Client: My target is a DUF6228 family protein from an unclassified Lentzea, possibly a single domain of it: MEVTITCKDYSNSRVRFFDCVYEEDLSSVAATIELRSSRVVVLIECTDVQPELPDFLESLTAAGGSHSVSALPELVVSAEVSDDGAIRLEWVFRETDGHCGPSSASVDIWLDSLDDVRIAAAQIRALLPA

My starting nanobody, numbered sequentially along the chain, is: EVQLLESGGGLVQAGDSLRLSCAASGRTSSIDSMGWFRQAPGKEREFVAAIFLRSGRTYYADSVKGRFTISRDNAKNTVYLQMNSLKPEDTAIYYCAAQIYPNVLIIDPDGKIYYWGQGTQVTVSS

Modelled complex:
Amino acid sequence: MEVTITCKDYSNSRVRFFDCVYEEDLSSVAATIELRSSRVVVLIECTDVQPELPDFLESLTAAGGSHSVSALPELVVSAEVSDDGAIRLEWVFRETDGHCGPSSASVDIWLDSLDDVRIAAAQIRALLPA
Amino acid sequence: EVQLLESGGGLVQAGDSLRLSCAASGRTSSIDSMGWFRQAPGKEREFVAAIFLRSGRTYYADSVKGRFTISRDNAKNTVYLQMNSLKPEDTAIYYCAAQIYPNVLIIDPDGKIYYWGQGTQVTVSS
């Protein structure tokens, strides 16, 4: 089971949840999260995809907002709503332990409307255990 | 602090197989993922394959899926790239890379992967 959120008019930019594993003993879903742009790919092992992420996306309004992923706080999703209704979802991974070298990466996902964001949220929620 | 030593490159014909090895030494306990990049003459360095050392999860570039397999031997701090059905377009210098980010692999051809090997040449003639 897999979810892909693809940037409008640019299919090489995406956020993808894949290699999903239900951990019956923990009642949780582990997944690999791909942040892909034309030049950069970030692969993040997330041990427990939490409902707060689709909750954030479902709750978005024209004011936008920002959400730090609960089990993976280095990953922050921000939304900016344009006057014409287009949505920019910026997915940022920031390494927090102060390493020298590459410590952050980001991917912008453009969507046509808040309805598209809610569709993406529903897809992510469908990965979660009942 | 971490050194990477590649081996196994060489000259082969189209359709042949090769197995590359990359041994890590030094302060290896912090390494969480390892992988392979390649650079053909006149081209940008591109991602080939990576493996998360603890979970064993793997990721491949589309151009090599089904032909290449990355694997690990954690007791030897070594990863392998089994390259089957080689094509002339696979000709490149293959670089081993290691990252210390827990649970994360950043694939950025212009970025600074934390540790790089020296590279090993793979040449595939038609």
């Amino acid at each position: 089971m897999e979810v892909t959120i693809t940037c409008k008019d640019y299919s090489n930019s995406r956020v993808r949840f894949f290699d999903c594993v239900y951990e019956e003993d923990l009642s949780s879903v582990a997944a690999t999260i791909e942040l892909r742009s034309s030049r950069v790919v970030v692969l993040i092992e997330c041990t427990d995809v939490q409902p707060e992420l689709p909750d954030f996306l479902e709750s978005l309004t024209a004011a936008g907002g920002s959400h730090s992923v609960s089990a993976l706080p280095e990953l922050v999703v921000s939304a900016e709503v344009s006057d014409d209704g287009a949505i920019r979802l910026e997915w940022v991974f920031r390494e927090t332990d102060g390493h020298c070298g590459p410590s952050s990466a980001s991917v912008d996902i453009w969507l046509d409307s808040l309805d598209d964001v809610r569709i993406a949220a529903a897809q992510i929620r469908a990965l979660l255990p009942a | 602090e971490v050194q990477l030593l590649e081996s196994g490159g060489g000259l082969v014909q189209a359709g042949d197989s090769l197995r590359l090895s990359c041994a890590a030494s030094g302060r290896t306990s912090s390494i969480d993922s390892m992988g392979w990049f390649r650079q053909a003459p006149g081209k940008e360095r591109e991602f080939v394959a990576a493996i998360f050392l603890r979970s064993g999860r793997t990721y491949y570039a589309d151009s090599v899926k089904g032909r290449f397999t990355i694997s690990r031997d954690n007791a030897k701090n070594t990863v392998y790239l089994q390259m089957n059905s080689l094509k002339p377009e696979d000709t490149a210098i293959y670089y081993c890379a290691a990252q210390i980010y827990p649970n994360v692999l950043i694939i950025d051809p212009d970025g600074k992967i934390y540790y790089w090997g020296q590279g090993t040449q793979v040449t595939v003639s038609s």

Where does it sit?

Consultant: Its CDR3 runs along a target strand, with binder N103, L105 and I107 making backbone hydrogen bonds to target E45, L43 and V41. CDR2 reaches target F18, D19, E34, R36, L43 and E45. All structures and binding outcomes here are computed, with no measurement to confirm them. Each trial is compared with the reference, the best design so far.

Client: Would I regret ordering Y101G, in CDR3?

Consultant: Probably; predicted binding is far worse. The tyrosine rests against target E95, and with glycine the binder has no reliable placement. Losing the ring and loosening the backbone may both contribute.

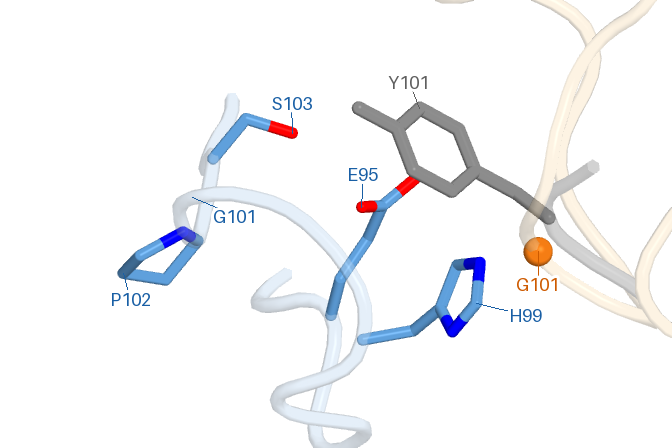
Y101G near target E95 and S103, with the old side chain gray, the new one orange and target residues blue. These views use one predicted model apiece and draw its polar contacts as dashes; the text counts only contacts that most of the models share.

Client: Is I113D, in CDR3, favourable or unfavourable?

Consultant: Favourable, by prediction. The isoleucine only grazes target P102, whereas aspartate hydrogen-bonds to target S103, which binder Y101 now also touches. A carboxylate seems to suit that hydroxyl. This becomes the reference.

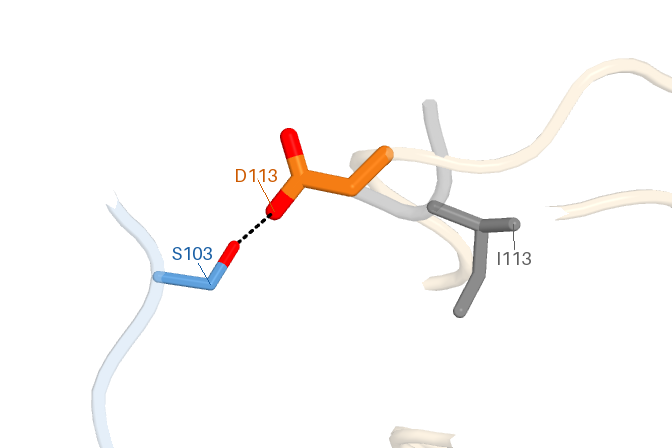
I113D beside target S103.

Client: Could I107F boost affinity?

Consultant: No, expected affinity drops sharply. The isoleucine lies against target V41 and bonds to its backbone. With phenylalanine the placement becomes uncertain, perhaps because the ring fits poorly beside the paired strands.

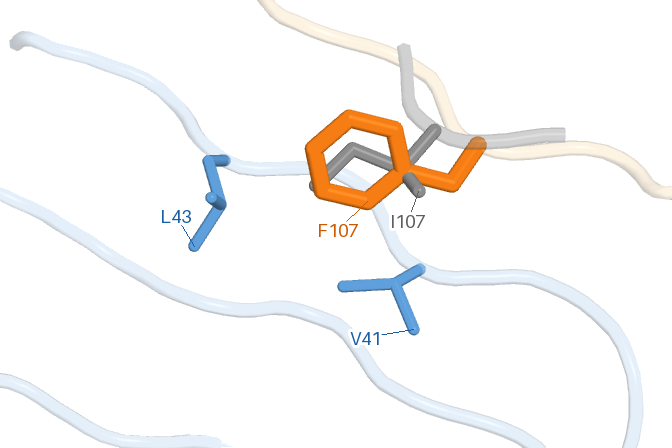
I107F with target V41 and L43.

Client: Does the binder attach better after F52D, in CDR2?

Consultant: No, it is modelled to attach far less well. The phenylalanine covers target L43 and E45, and the variant finds no dependable pose. Aspartate would remove that nonpolar cover and bring negative charge near a glutamate.

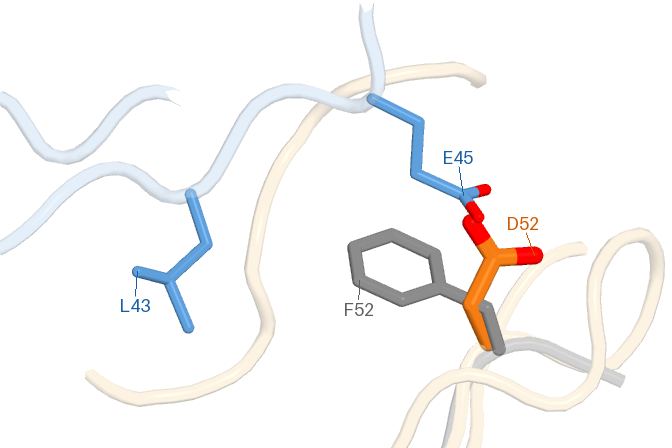
F52D, overlaid on the earlier design's pose, with target L43 and E45.

Client: Would I regret Y59I in CDR2 together with Y115L in CDR3?

Consultant: Probably; predicted binding falls steeply. Binder Y59 touches target F18 and L43 and hydrogen-bonds to E34 and R36. Isoleucine, lacking the ring and hydroxyl, keeps only L43. Y115L also loses contact with target C100, so the blame cannot be divided.

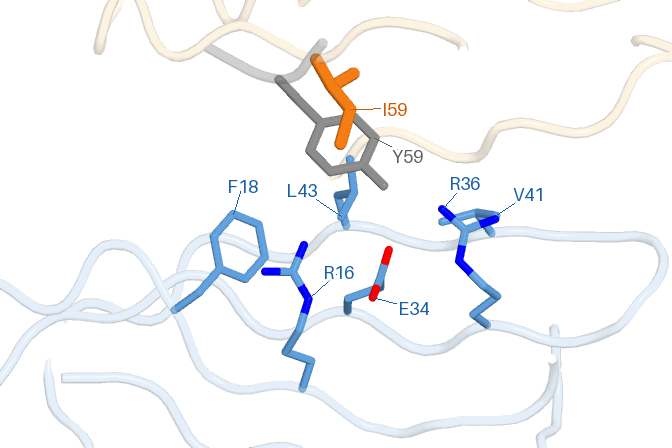
Y59I with target F18, E34, R36 and L43.

Client: How does I107L rate for binding?

Consultant: Strongly unfavourable in the prediction. Leucine keeps the backbone bond and side-chain contact with target V41, and even reaches L43, so the contacts don't explain the loss. Isoleucine's branching next to the backbone may hold a strand shape better.

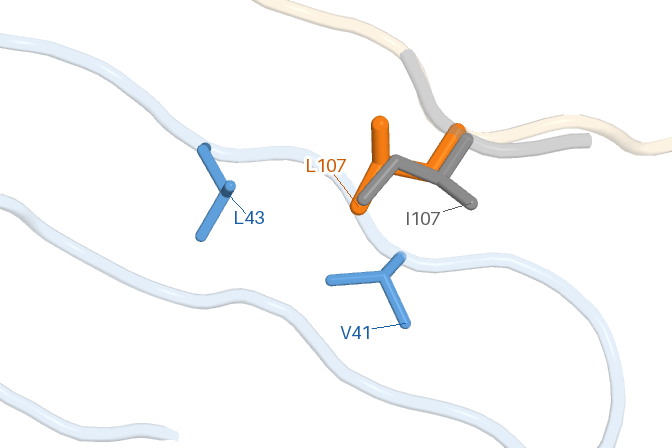
I107L with target V41 and L43.

Client: Could I100T with N103G, both in CDR3, raise affinity?

Consultant: Yes, computed affinity rises. Binder I100 touches target H99 and C100; threonine gives up C100 but stays against H99 and hydrogen-bonds to its backbone. Glycine keeps the asparagine's backbone bond to target E45. The new polar bond may help, but neither change is tested alone. Both enter the reference.

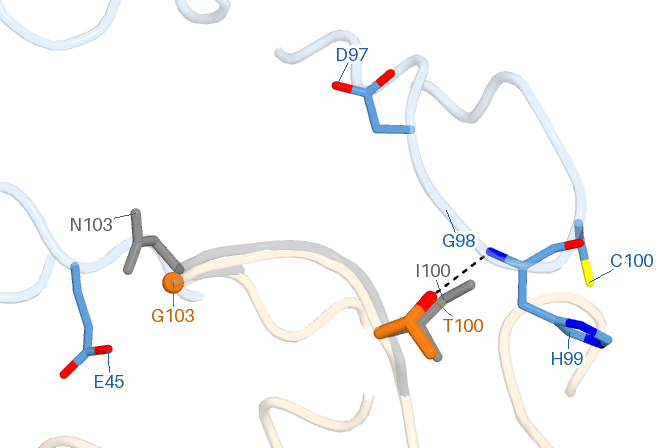
N103G and I100T with target E45, H99 and C100.

Client: Does it hold on better with R57K, in CDR2?

Consultant: No, the prediction is about as before. The arginine forms salt bridges with target D19 and E45 and hydrogen-bonds to T32 and the D19 backbone. Lysine only brushes these residues, while binder V104 gains contact with target P73. Keeping a positive charge near the acids may be enough. The reference retains arginine.

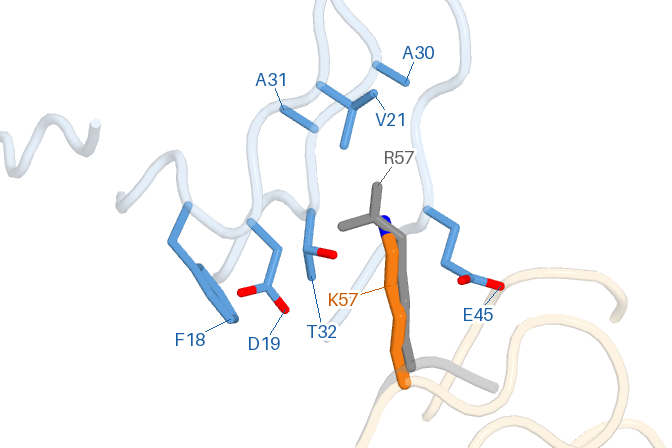
R57K with target D19, T32 and E45.

Client: Is I107T an order I'd regret?

Consultant: Probably; modelled binding is much weaker. Isoleucine's pairing with target V41 gives way to an uncertain placement. Threonine branches similarly but is smaller and polar, so branching alone seems insufficient.

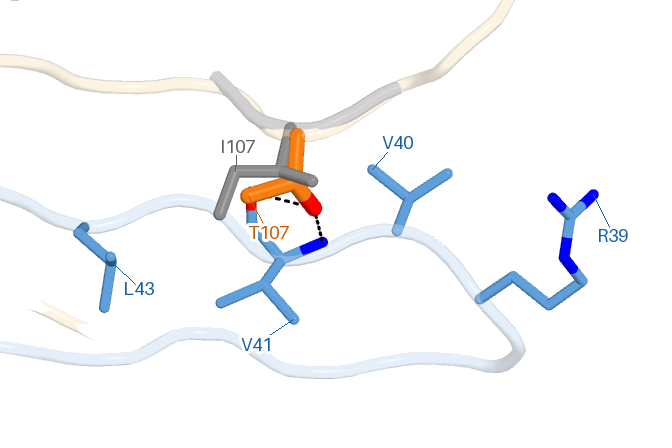
I107T with target V40, V41 and L43.

Client: Is Y114F, in CDR3, good or bad for binding?

Consultant: Good, according to the prediction. Neither the reference's tyrosine nor the phenylalanine touches the target consistently, so contacts don't explain the gain from removing the hydroxyl. The change joins the reference.

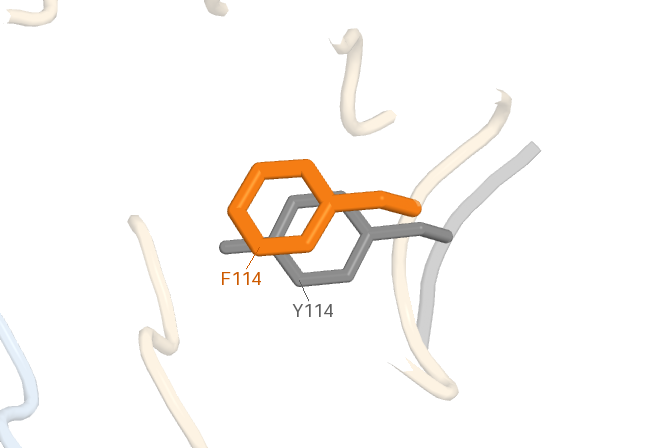
Y114F, with no target residue close enough to draw.

Client: Could F52I with P109F, in CDR2 and CDR3, strengthen binding?

Consultant: No, it is expected to weaken greatly. Binder F52 covers target L43 and E45, and P109 skims target R39; the variant has no convincing pose. Losing either the flat ring or proline's rigidity could be responsible.

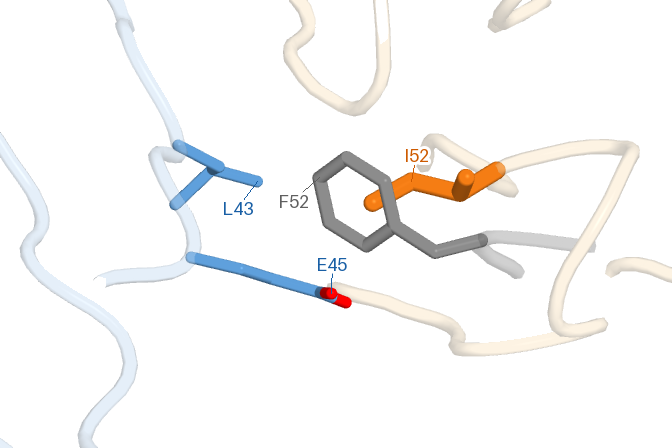
F52I with target L43 and E45.

Client: Does it attach better after R57W?

Consultant: No, predicted attachment is far poorer. Tryptophan leans on target D19 but loses arginine's hydrogen bonds and its salt bridge to E45. Since lysine is tolerated with little contact, lost charge or added bulk is the likelier cause.

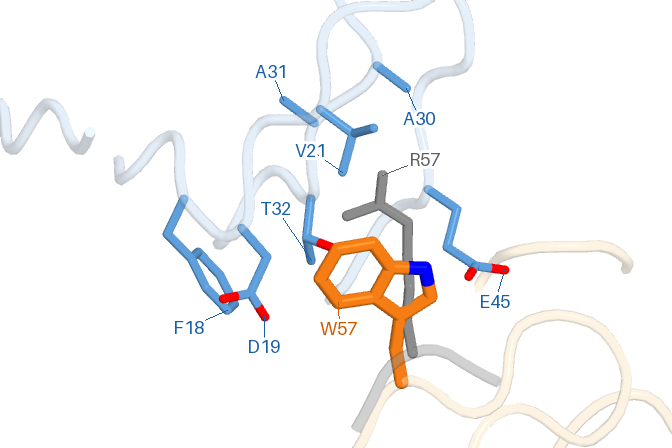
R57W with target D19, T32 and E45.

Client: Would I regret R57H combined with G103L?

Consultant: Probably; computed binding is far worse. Histidine, shorter and mostly uncharged, hydrogen-bonds to target E45 but loses the salt bridge and the contacts with D19 and T32. Leucine keeps glycine's backbone bond to E45 and adds side-chain contact there. The result fits a need for charge at binder position 57, though leucine could also be responsible.

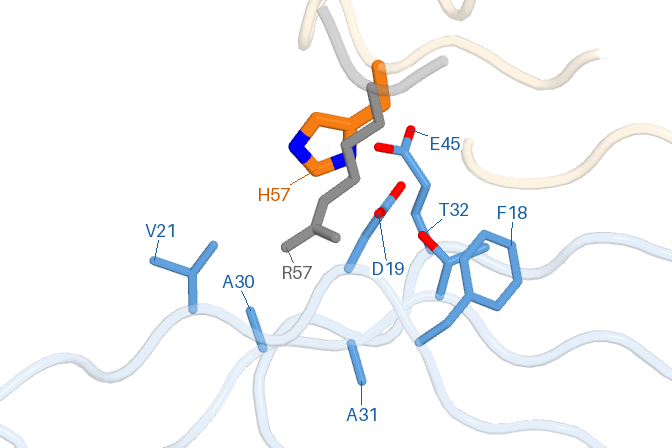
R57H with target D19, T32 and E45.

Client: Is L105M, in CDR3, favourable or unfavourable?

Consultant: Unfavourable, with a plain drop in predicted binding. Both residues bond to the backbone of target L43 and lie against its side chain, so the contacts offer no explanation. Methionine's flexibility may carry a cost.

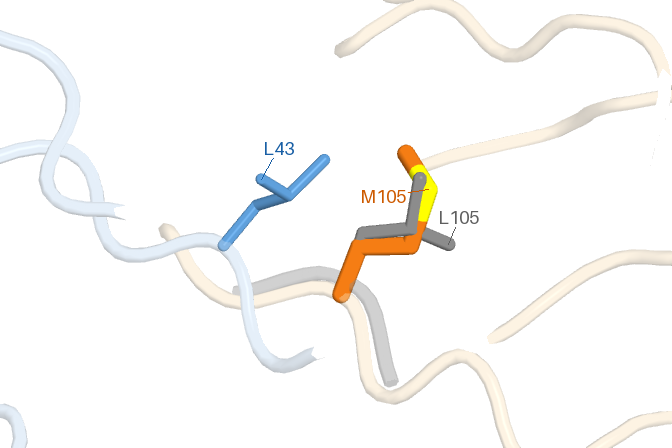
L105M beside target L43.

Client: Could I107H improve affinity?

Consultant: No, expected affinity falls sharply. Isoleucine pairs with target V41, whereas histidine leaves the binder without a trustworthy pose. A polar ring presumably matches that valine poorly in both shape and chemistry.

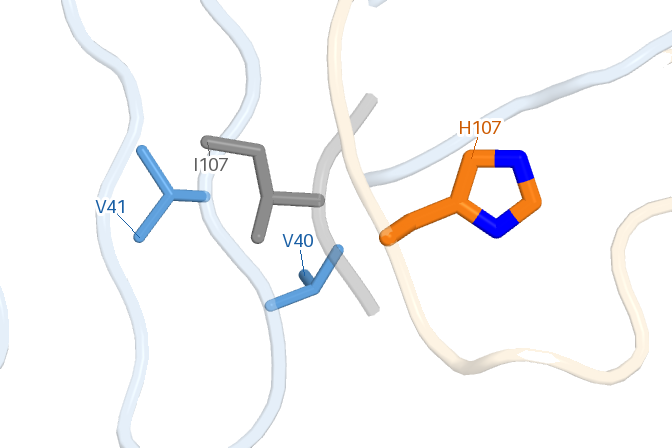
I107H, overlaid on the earlier design's pose, with target V40 and V41.

Client: Which design comes out best?

Consultant: The one carrying I100T, N103G, I113D and Y114F, predicted to bind far better than the start, with a confidently modelled interface: EVQLLESGGGLVQAGDSLRLSCAASGRTSSIDSMGWFRQAPGKEREFVAAIFLRSGRTYYADSVKGRFTISRDNAKNTVYLQMNSLKPEDTAIYYCAAQTYPGVLIIDPDGKDFYWGQGTQVTVSS

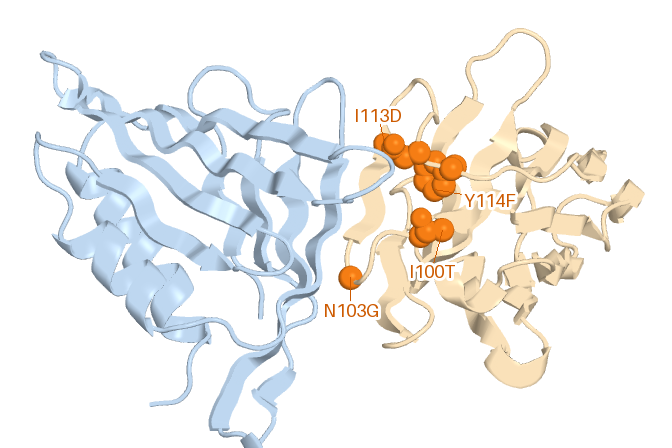
The final complex, with the target pale blue, the binder pale orange and side chains differing from the start as orange spheres.

Client: So what does this target want from a binder?

Consultant: The predictions favour a CDR3 whose positions 103, 105 and 107 pair with the backbone of target E45, L43 and V41. Leucine is preferred over methionine at 105. Isoleucine at 107 far outperforms leucine, threonine, phenylalanine and histidine. Binder V104 and I106, both untested, add nonpolar contact around target V42, P73 and F93.

In CDR2, they favour phenylalanine at 52 over target L43, and a long, positive side chain at 57 near target D19 and E45. Tyrosine at 59 suits target F18, E34 and R36, though it is only changed as part of a pair.

Elsewhere in CDR3, they favour tyrosine at 101, aspartate at 113 facing target S103, phenylalanine at 114, and threonine at 100 together with glycine at 103. They argue against glycine at 101, aspartate at 52, tryptophan at 57, and assuming that a similar hydrophobic residue will do along the paired strand.